One glutamate, on a helix of the target, touches all three binding loops of the starting nanobody. The target is a DNA binding HTH (helix-turn-helix) domain-containing protein from Acidobacteriota. Every structure and outcome here is a model prediction, and experiments might show otherwise.

Target: MRKRMESLIGEMLDGRILLEEAMGEFEKIYIQTALERNSNHLCNTATSLGIHRNTLSKRVADYNGKPKPKANGKVSRAKKVVRKKPVVKARKR

Starting nanobody: QVQLQESGGGLVQAGGSLRLSCAASGNISSIYRMGWYRQAPGKEREFVAAITSGGRTNYADSVKGRFTISRDNAKNTVYLQMNSLKPEDTAVYYCASGAFPYWGQGTQVTVSS

The predicted pose of the binder on its target:
């Protein structure tokens, strides 16, 4: 696992990917995968990730919507119902 | 779940120009970075150019000054204008989306001497 991670990071650095970009997308993939494994159950997923349910809910809302209007961090966003990808799978890829 | 479709590849003489396009569809709300990579036969895939949703660009040294990446956010499409093409630019060009990329299927660019 470590060796594959180091190889991946090398490719990302060669691609001029910023640390902030890598960290943000990694977190999203990690959380979404954990949600899928827990059938999108927020409480179970938050427990398995070792984070508060409110923290998880906020992250999920951010992933499911466009960024809030240009306002700074305190934007109010309606909490979305838990969703999976609308398409079961992308066979082309 | 992002689908990427490249187009615009072909055969061109050295010194010529081509313009590649990559249209993104699917869950495009997560597409903050798009780019181009290329792979020649028997070689490793290499970075060519990238552009963020804010318009910041990066280029590999080997293409800087010859290639220009641009983006049409309304169409979720990225373009690679390739000028002053060299035989060394011959490769399959792949569109990539994100920091952990989704990949297109690639488009062949062949530069004859």
């Amino acid at each position: 696992m470590r060796k594959r991670m180091e190889s991946l990071i090398g490719e990302m650095l060669d691609g001029r990917i910023l640390l902030e970009e890598a960290m943000g997308e990694f977190e999203k993939i990690y959380i979404q995968t954990a949600l899928e494994r827990n059938s999108n159950h927020l409480c179970n997923t938050a427990t398995s990730l070792g984070i508060h349910r409110n923290t998880l809910s906020k992250r999920v809302a951010d992933y499911n919507g466009k960024p809030k209007p240009k306002a700074n961090g305190k934007v109010s966003r309606a909490k979305k119902v838990v969703r999976k990808k609308p398409v079961v799978k992308a066979r082309k890829r | 779940q992002v689908q990427l479709q490249e187009s615009g590849g072909g055969l061109v003489q050295a010194g010529g120009s081509l313009r590649l396009s990559c249209a993104a569809s699917g869950n495009i709300s997560s597409i903050y970075r798009m780019g181009w990579y290329r792979q020649a036969p028997g070689k490793e895939r290499e970075f060519v150019a990238a552009i963020t949703s804010g318009g910041r660009t990066n280029y590999a040294d080997s293409v800087k000054g010859r290639f220009t990446i641009s983006r049409d956010n309304a169409k979720n499409t990225v373009y690679l204008q390739m000028n002053s093409l060299k035989p060394e630019d011959t490769a399959v060009y792949y569109c990539a989306s994100g920091a952990f990329p989704y990949w297109g299927q690639g488009t062949q660019v062949t530069v004859s001497s």

Numbering is sequential along each chain, with no antibody scheme. That glutamate is the target's E21. Near it lie the acidic E25, a loop from R16 to L18, and a greasy patch formed by L8, M12, A22, F26 and I29. Each mutant is built on the current lead and compared with it, and every swap is in the binder.

R33I replaces a CDR1 arginine that hydrogen-bonds to the backbone of target G15 and packs against I17. Is predicted binding diminished? Yes, greatly. No reliable pose emerges. Isoleucine is greasy and short, and probably fails because its side chain cannot supply that hydrogen bond.

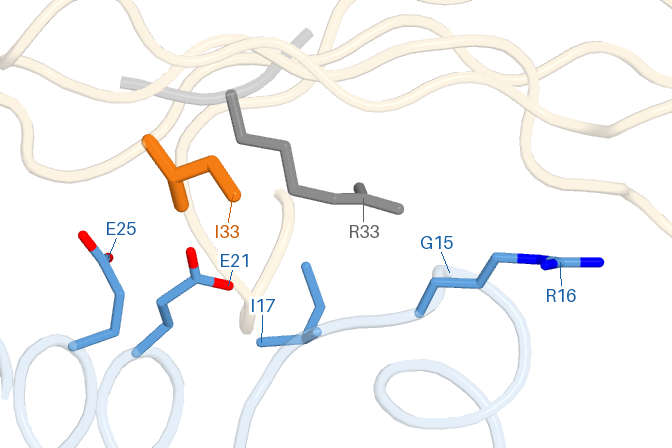
R33I beside target G15, R16 and I17, with the old side chain gray, the new one orange and target residues blue. Each close-up shows one of several predicted models, with close polar atoms joined by dashes; the text follows the consensus of the predictions, so the two can differ.

A99V and P101G alter CDR3, where A99 lies against target I17, E21 and E25, bonding to E25 through its backbone, and P101 makes no lasting contact. Is this mutant predicted to bind more strongly? No, far more weakly. The model cannot place it confidently. Valine may crowd the site, or glycine may loosen the loop.

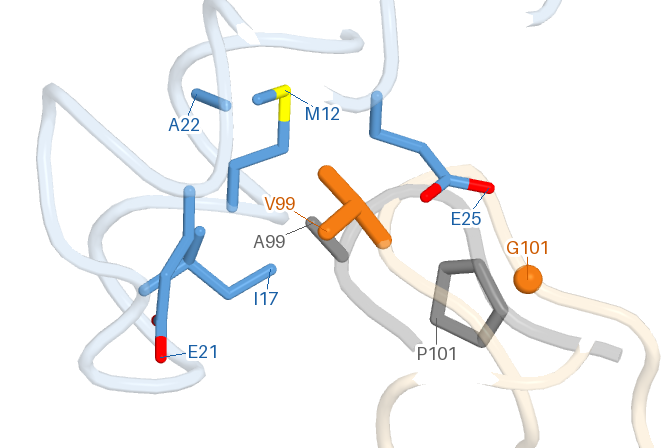
A99V and P101G near target I17, E21 and E25.

I31T changes a CDR1 residue with no steady hold on the target. Does the mutant lose or gain predicted affinity? It gains, and becomes the current lead. T31 makes no steady contact either, but the pose shifts and binder Y32 now packs against target K28. Any benefit of the smaller, polar side chain seems indirect.

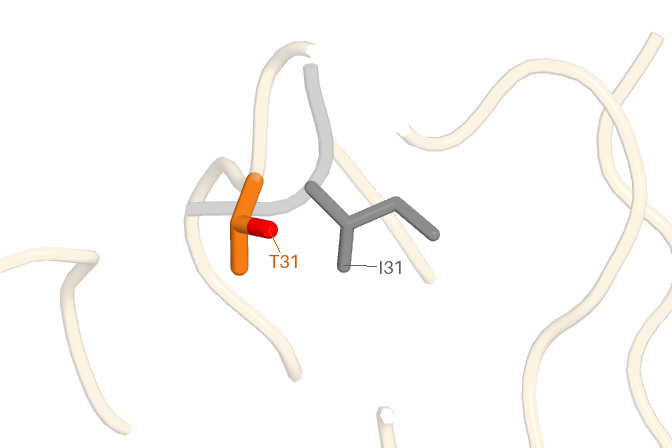
I31T, with no target residue close enough to draw.

R33D puts an acid in place of an arginine that now bonds to the backbone of target G15 and R16, packs against I17 and E21, and forms a salt bridge with E21. Where does it stand in predicted binding? Far behind the current lead, with no dependable pose. Aspartate lacks arginine's reach and hydrogen-bond donors, and E21 probably repels it.

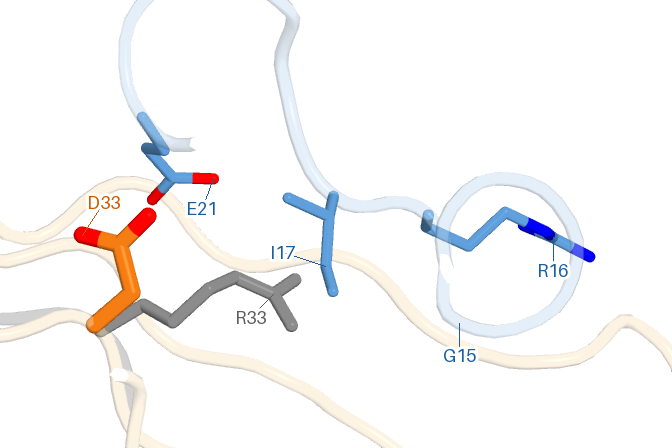
R33D laid onto the earlier pose, near target G15, R16, I17 and E21.

Y32N comes with A99V. Y32 rests on target E25 and K28 and hydrogen-bonds to K28, while A99 keeps its earlier contacts. Is modelled binding diminished? Yes. In a shifted pose, N32 only grazes E25, V99 loses the backbone bond to E25, and binder R56 takes over R33's salt bridge to E21. Losing the broad aromatic ring may hurt, but so may the valine.

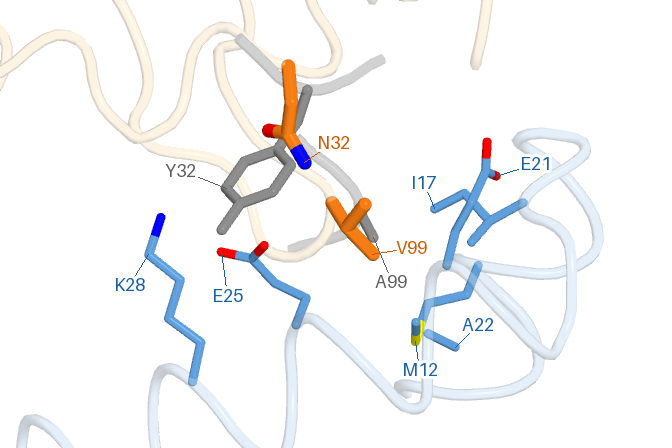
Y32N and A99V beside target E21, E25 and K28.

G54W and R56L change CDR2, where G54 has no steady contact and R56 only brushes target L18. Is stronger binding predicted? Yes, and both swaps enter the current lead. W54 spreads over target L18, E20, E21, P69 and K70, while L56 still just brushes L18. The pose shifts, and binder Y32 releases K28. The tryptophan's added surface may help, though the swaps cannot be credited separately.

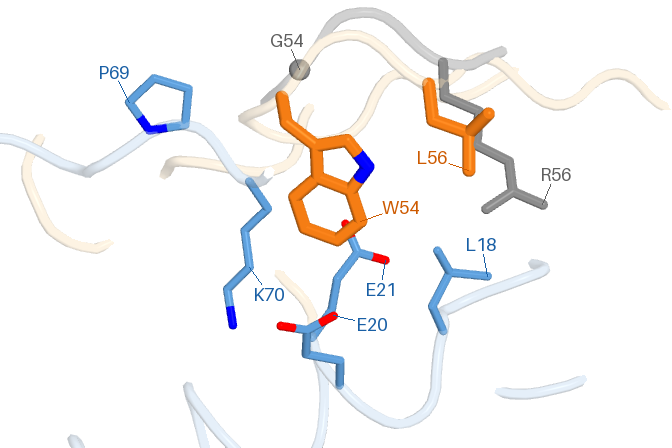
G54W and R56L near target L18, E20, E21, P69 and K70.

S29F is paired with F100L. Binder S29, in CDR1, skims target K28 and Y63, and F100, in CDR3, covers the whole greasy patch plus E25. Is predicted affinity lost or gained? Much is lost. The pose moves, F29 finds no steady partner, and L100 misses target A22 and F26. Leucine probably fills the patch less well than a ring, although S29F may share the blame.

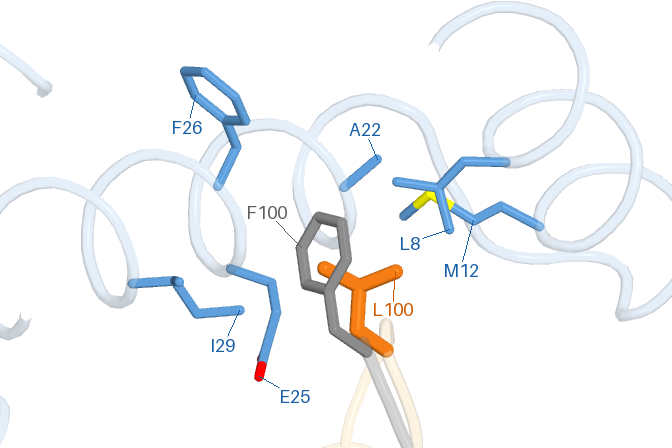
F100L among target L8, M12, A22, F26 and I29.

S29N alone replaces that serine at the fringe of target K28 and Y63. Where does it stand in computed binding? Level with the current lead, which is kept. N29 grazes target Y63 and G65, and binder Y32 regains its bond to K28. This edge position seems to accept either small polar residue.

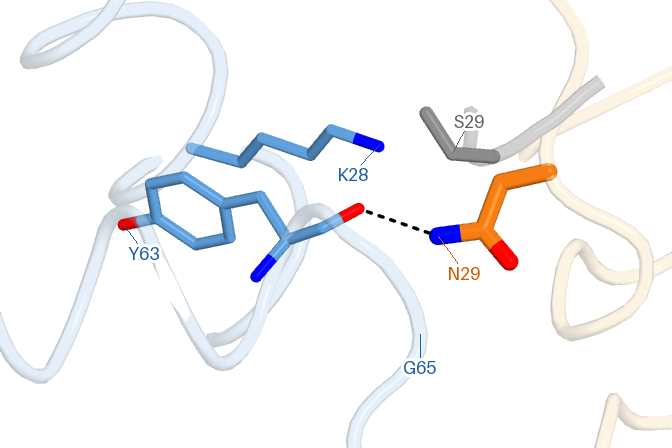
S29N near target K28, Y63 and G65.

A99L and F100M replace both the alanine against target E21 and E25 and the ring on the greasy patch. Is predicted binding diminished? Yes, severely. No convincing complex forms. Both newcomers are hydrophobic, so shape is the likelier problem: leucine may be too bulky, or flexible methionine a poor substitute for a flat ring.

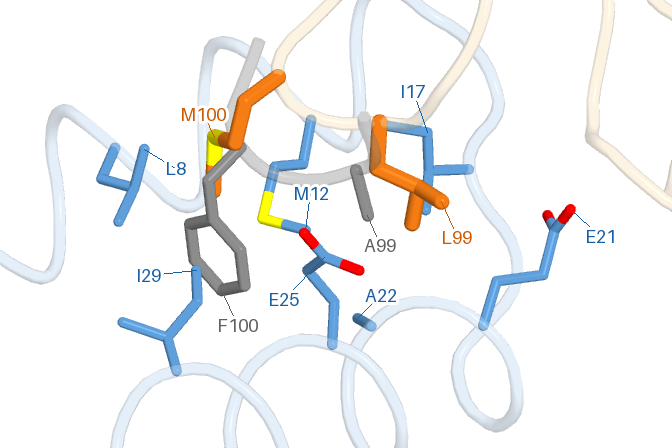
A99L and F100M near target M12, I17, E21, E25 and I29.

T52R lengthens a CDR2 residue that packs against target E21. Is it predicted to bind more strongly? Yes, and it becomes the current lead. R52 forms a salt bridge with E21 and a hydrogen bond to the backbone of R16, both of which binder R33 gives up. Binder Y32 adds contacts with E21 and E25, and framework F47 with target D14. A long, positive side chain apparently suits this spot because it reaches both the acid and the loop.

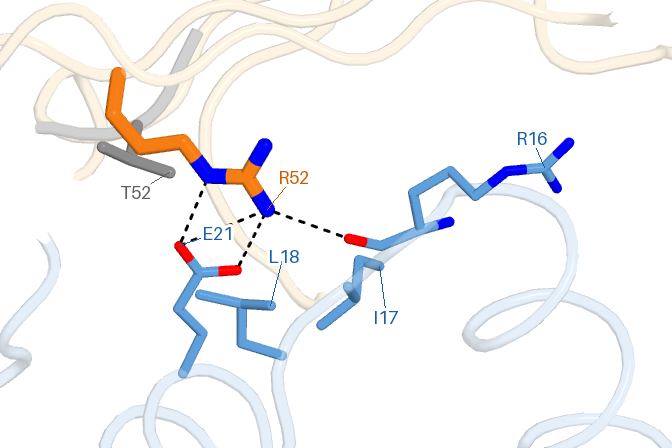
T52R beside target R16 and E21.

G98N adds a side chain to a CDR3 glycine that barely meets target E25. Does predicted affinity fall or rise? It falls, and the glycine stays. N98 packs against E25, but hydrogen bonds present in the current lead vanish, from binder S29 to target K28 and from F100's backbone to E25. The extra bulk may unsettle its neighbours.

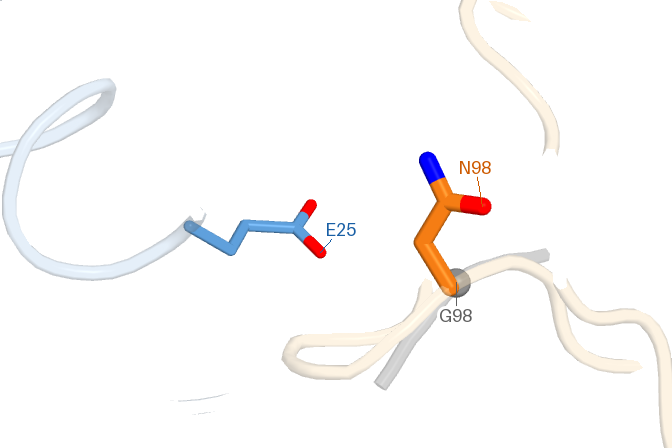
G98N next to target E25.

L56A trims a leucine that only brushes target L18. Where does it stand in modelled binding? Level with the current lead, so the leucine remains. A56 has no steady contact, which suggests that the light touch on L18 contributes little.

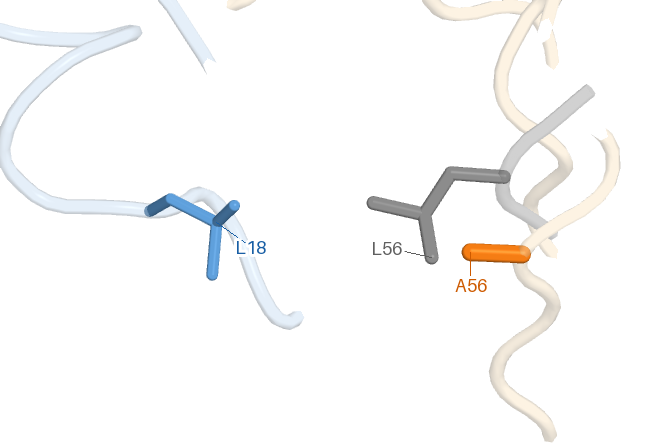
L56A near target L18.

R33T comes with S53K. R33 still holds the backbone of target G15 and packs against I17, while S53, in CDR2, has no regular partner. Is predicted binding diminished? Yes, sharply, and no trustworthy pose is found. The lysine's effect is unknown, but the result fits the other R33 swaps: even with R52 bridging to E21, arginine's reach to G15 seems to be needed.

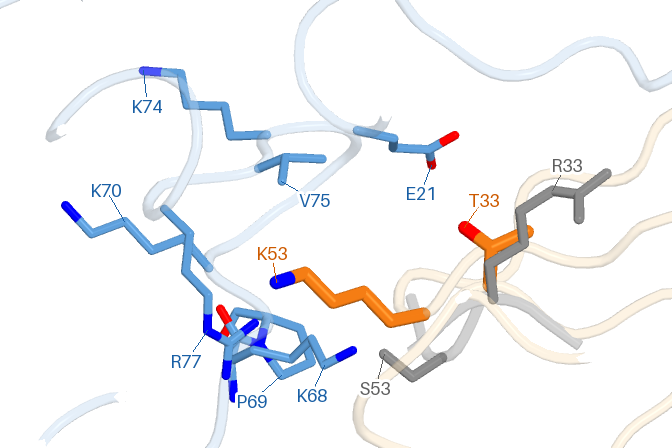
R33T and S53K laid onto the earlier pose, near target E21, K68 and K70.

L56R and A99V replace the leucine beside target L18 and the alanine against I17, E21 and E25. Is tighter binding predicted? No, it appears weaker. R56 packs against L18, and V99 adds target M12 while keeping its bond to E25, but binder F100 loses A22. Valine may nudge the ring out of place, although it is never tested alone.

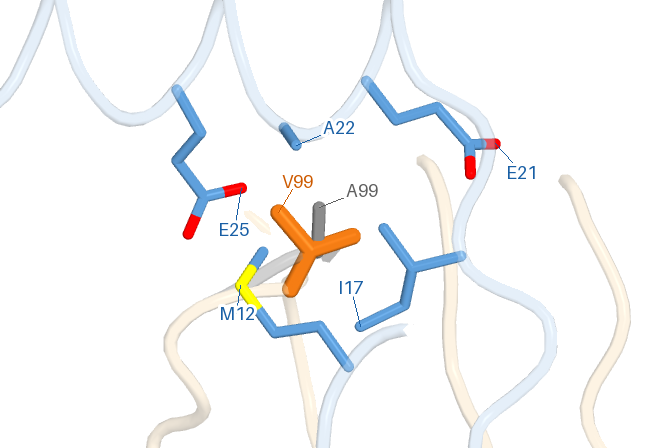
A99V among target M12, I17, E21, A22 and E25.

F100I replaces the ring that spans the greasy patch and bonds through its backbone to target E25. Does the mutant lose or gain predicted affinity? It loses. I100 keeps that bond and still touches target M12, E25 and I29, but misses L8, A22 and F26. This lone swap suggests that greasiness is not enough without the ring's size and shape.

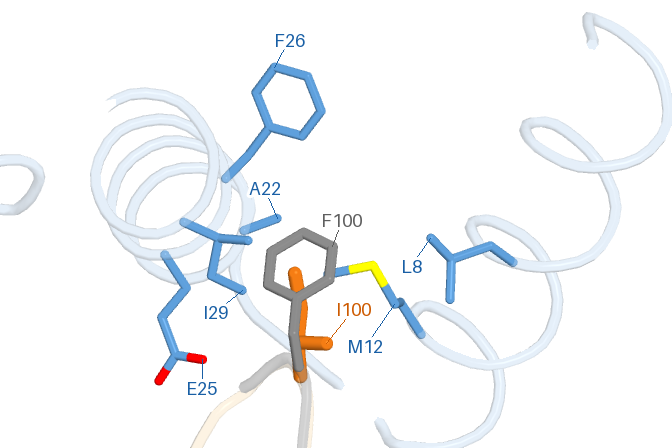
F100I among target L8, M12, A22, F26 and I29.

W54N removes a tryptophan that by now only skims target E21, K70 and G73. Where does it stand in predicted binding? About even with the current lead, which stays. N54 makes no steady contact, and binder F100's backbone bond to E25 drops out. Whatever the tryptophan offered earlier, it seems dispensable in this pose.

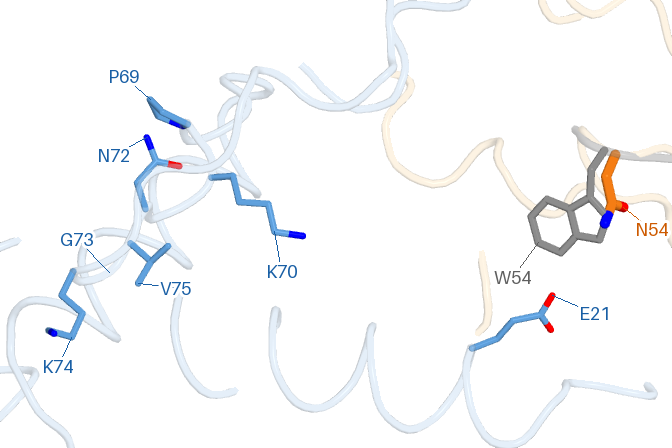
W54N near target E21, K70 and G73.

G98Q places a longer amide at the glycine bordering target E25. Is computed binding diminished? Yes, greatly. Q98 packs against E25 and hydrogen-bonds to it, yet binder S29 loses target K28 and F100 loses A22. As with asparagine, a new local contact seems to come at the cost of the surrounding fit.

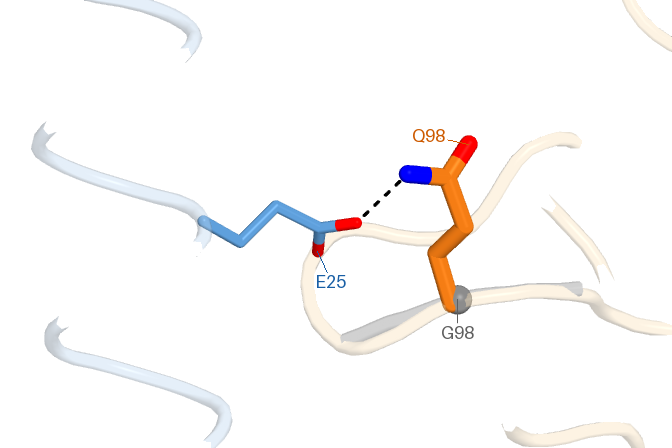
G98Q beside target E25, with the old binder laid onto the new pose.

The best design carries I31T, T52R, G54W and R56L. It is predicted to bind far better than the starting nanobody, and its modelled interface is moderately confident.

Final sequence: QVQLQESGGGLVQAGGSLRLSCAASGNISSTYRMGWYRQAPGKEREFVAAIRSWGLTNYADSVKGRFTISRDNAKNTVYLQMNSLKPEDTAVYYCASGAFPYWGQGTQVTVSS

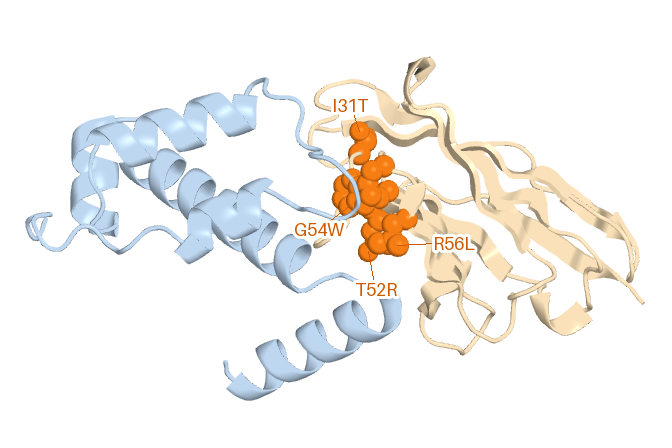
The whole final complex, with the target pale blue, the binder pale orange and side chains that differ from the start as orange spheres.

The predictions favor a binder with a phenylalanine at 100 filling the target's greasy patch, and with two arginines: R33 to reach the backbone of target G15, and R52 to pair with E21 and the backbone of R16. Around these, binder Y32 lies on E21 and E25, F47 and N58 rest on R16, and S29 bonds to K28. Beside E25 the predictions favor small residues, glycine at 98 and probably alanine at 99. Threonine is preferred to isoleucine at 31, while 54 and 56 tolerate smaller side chains. They weigh against shortening R33 or reversing its charge, trading the ring at 100 for an aliphatic chain, and adding bulk at 98 or 99, even when that bulk makes new contacts.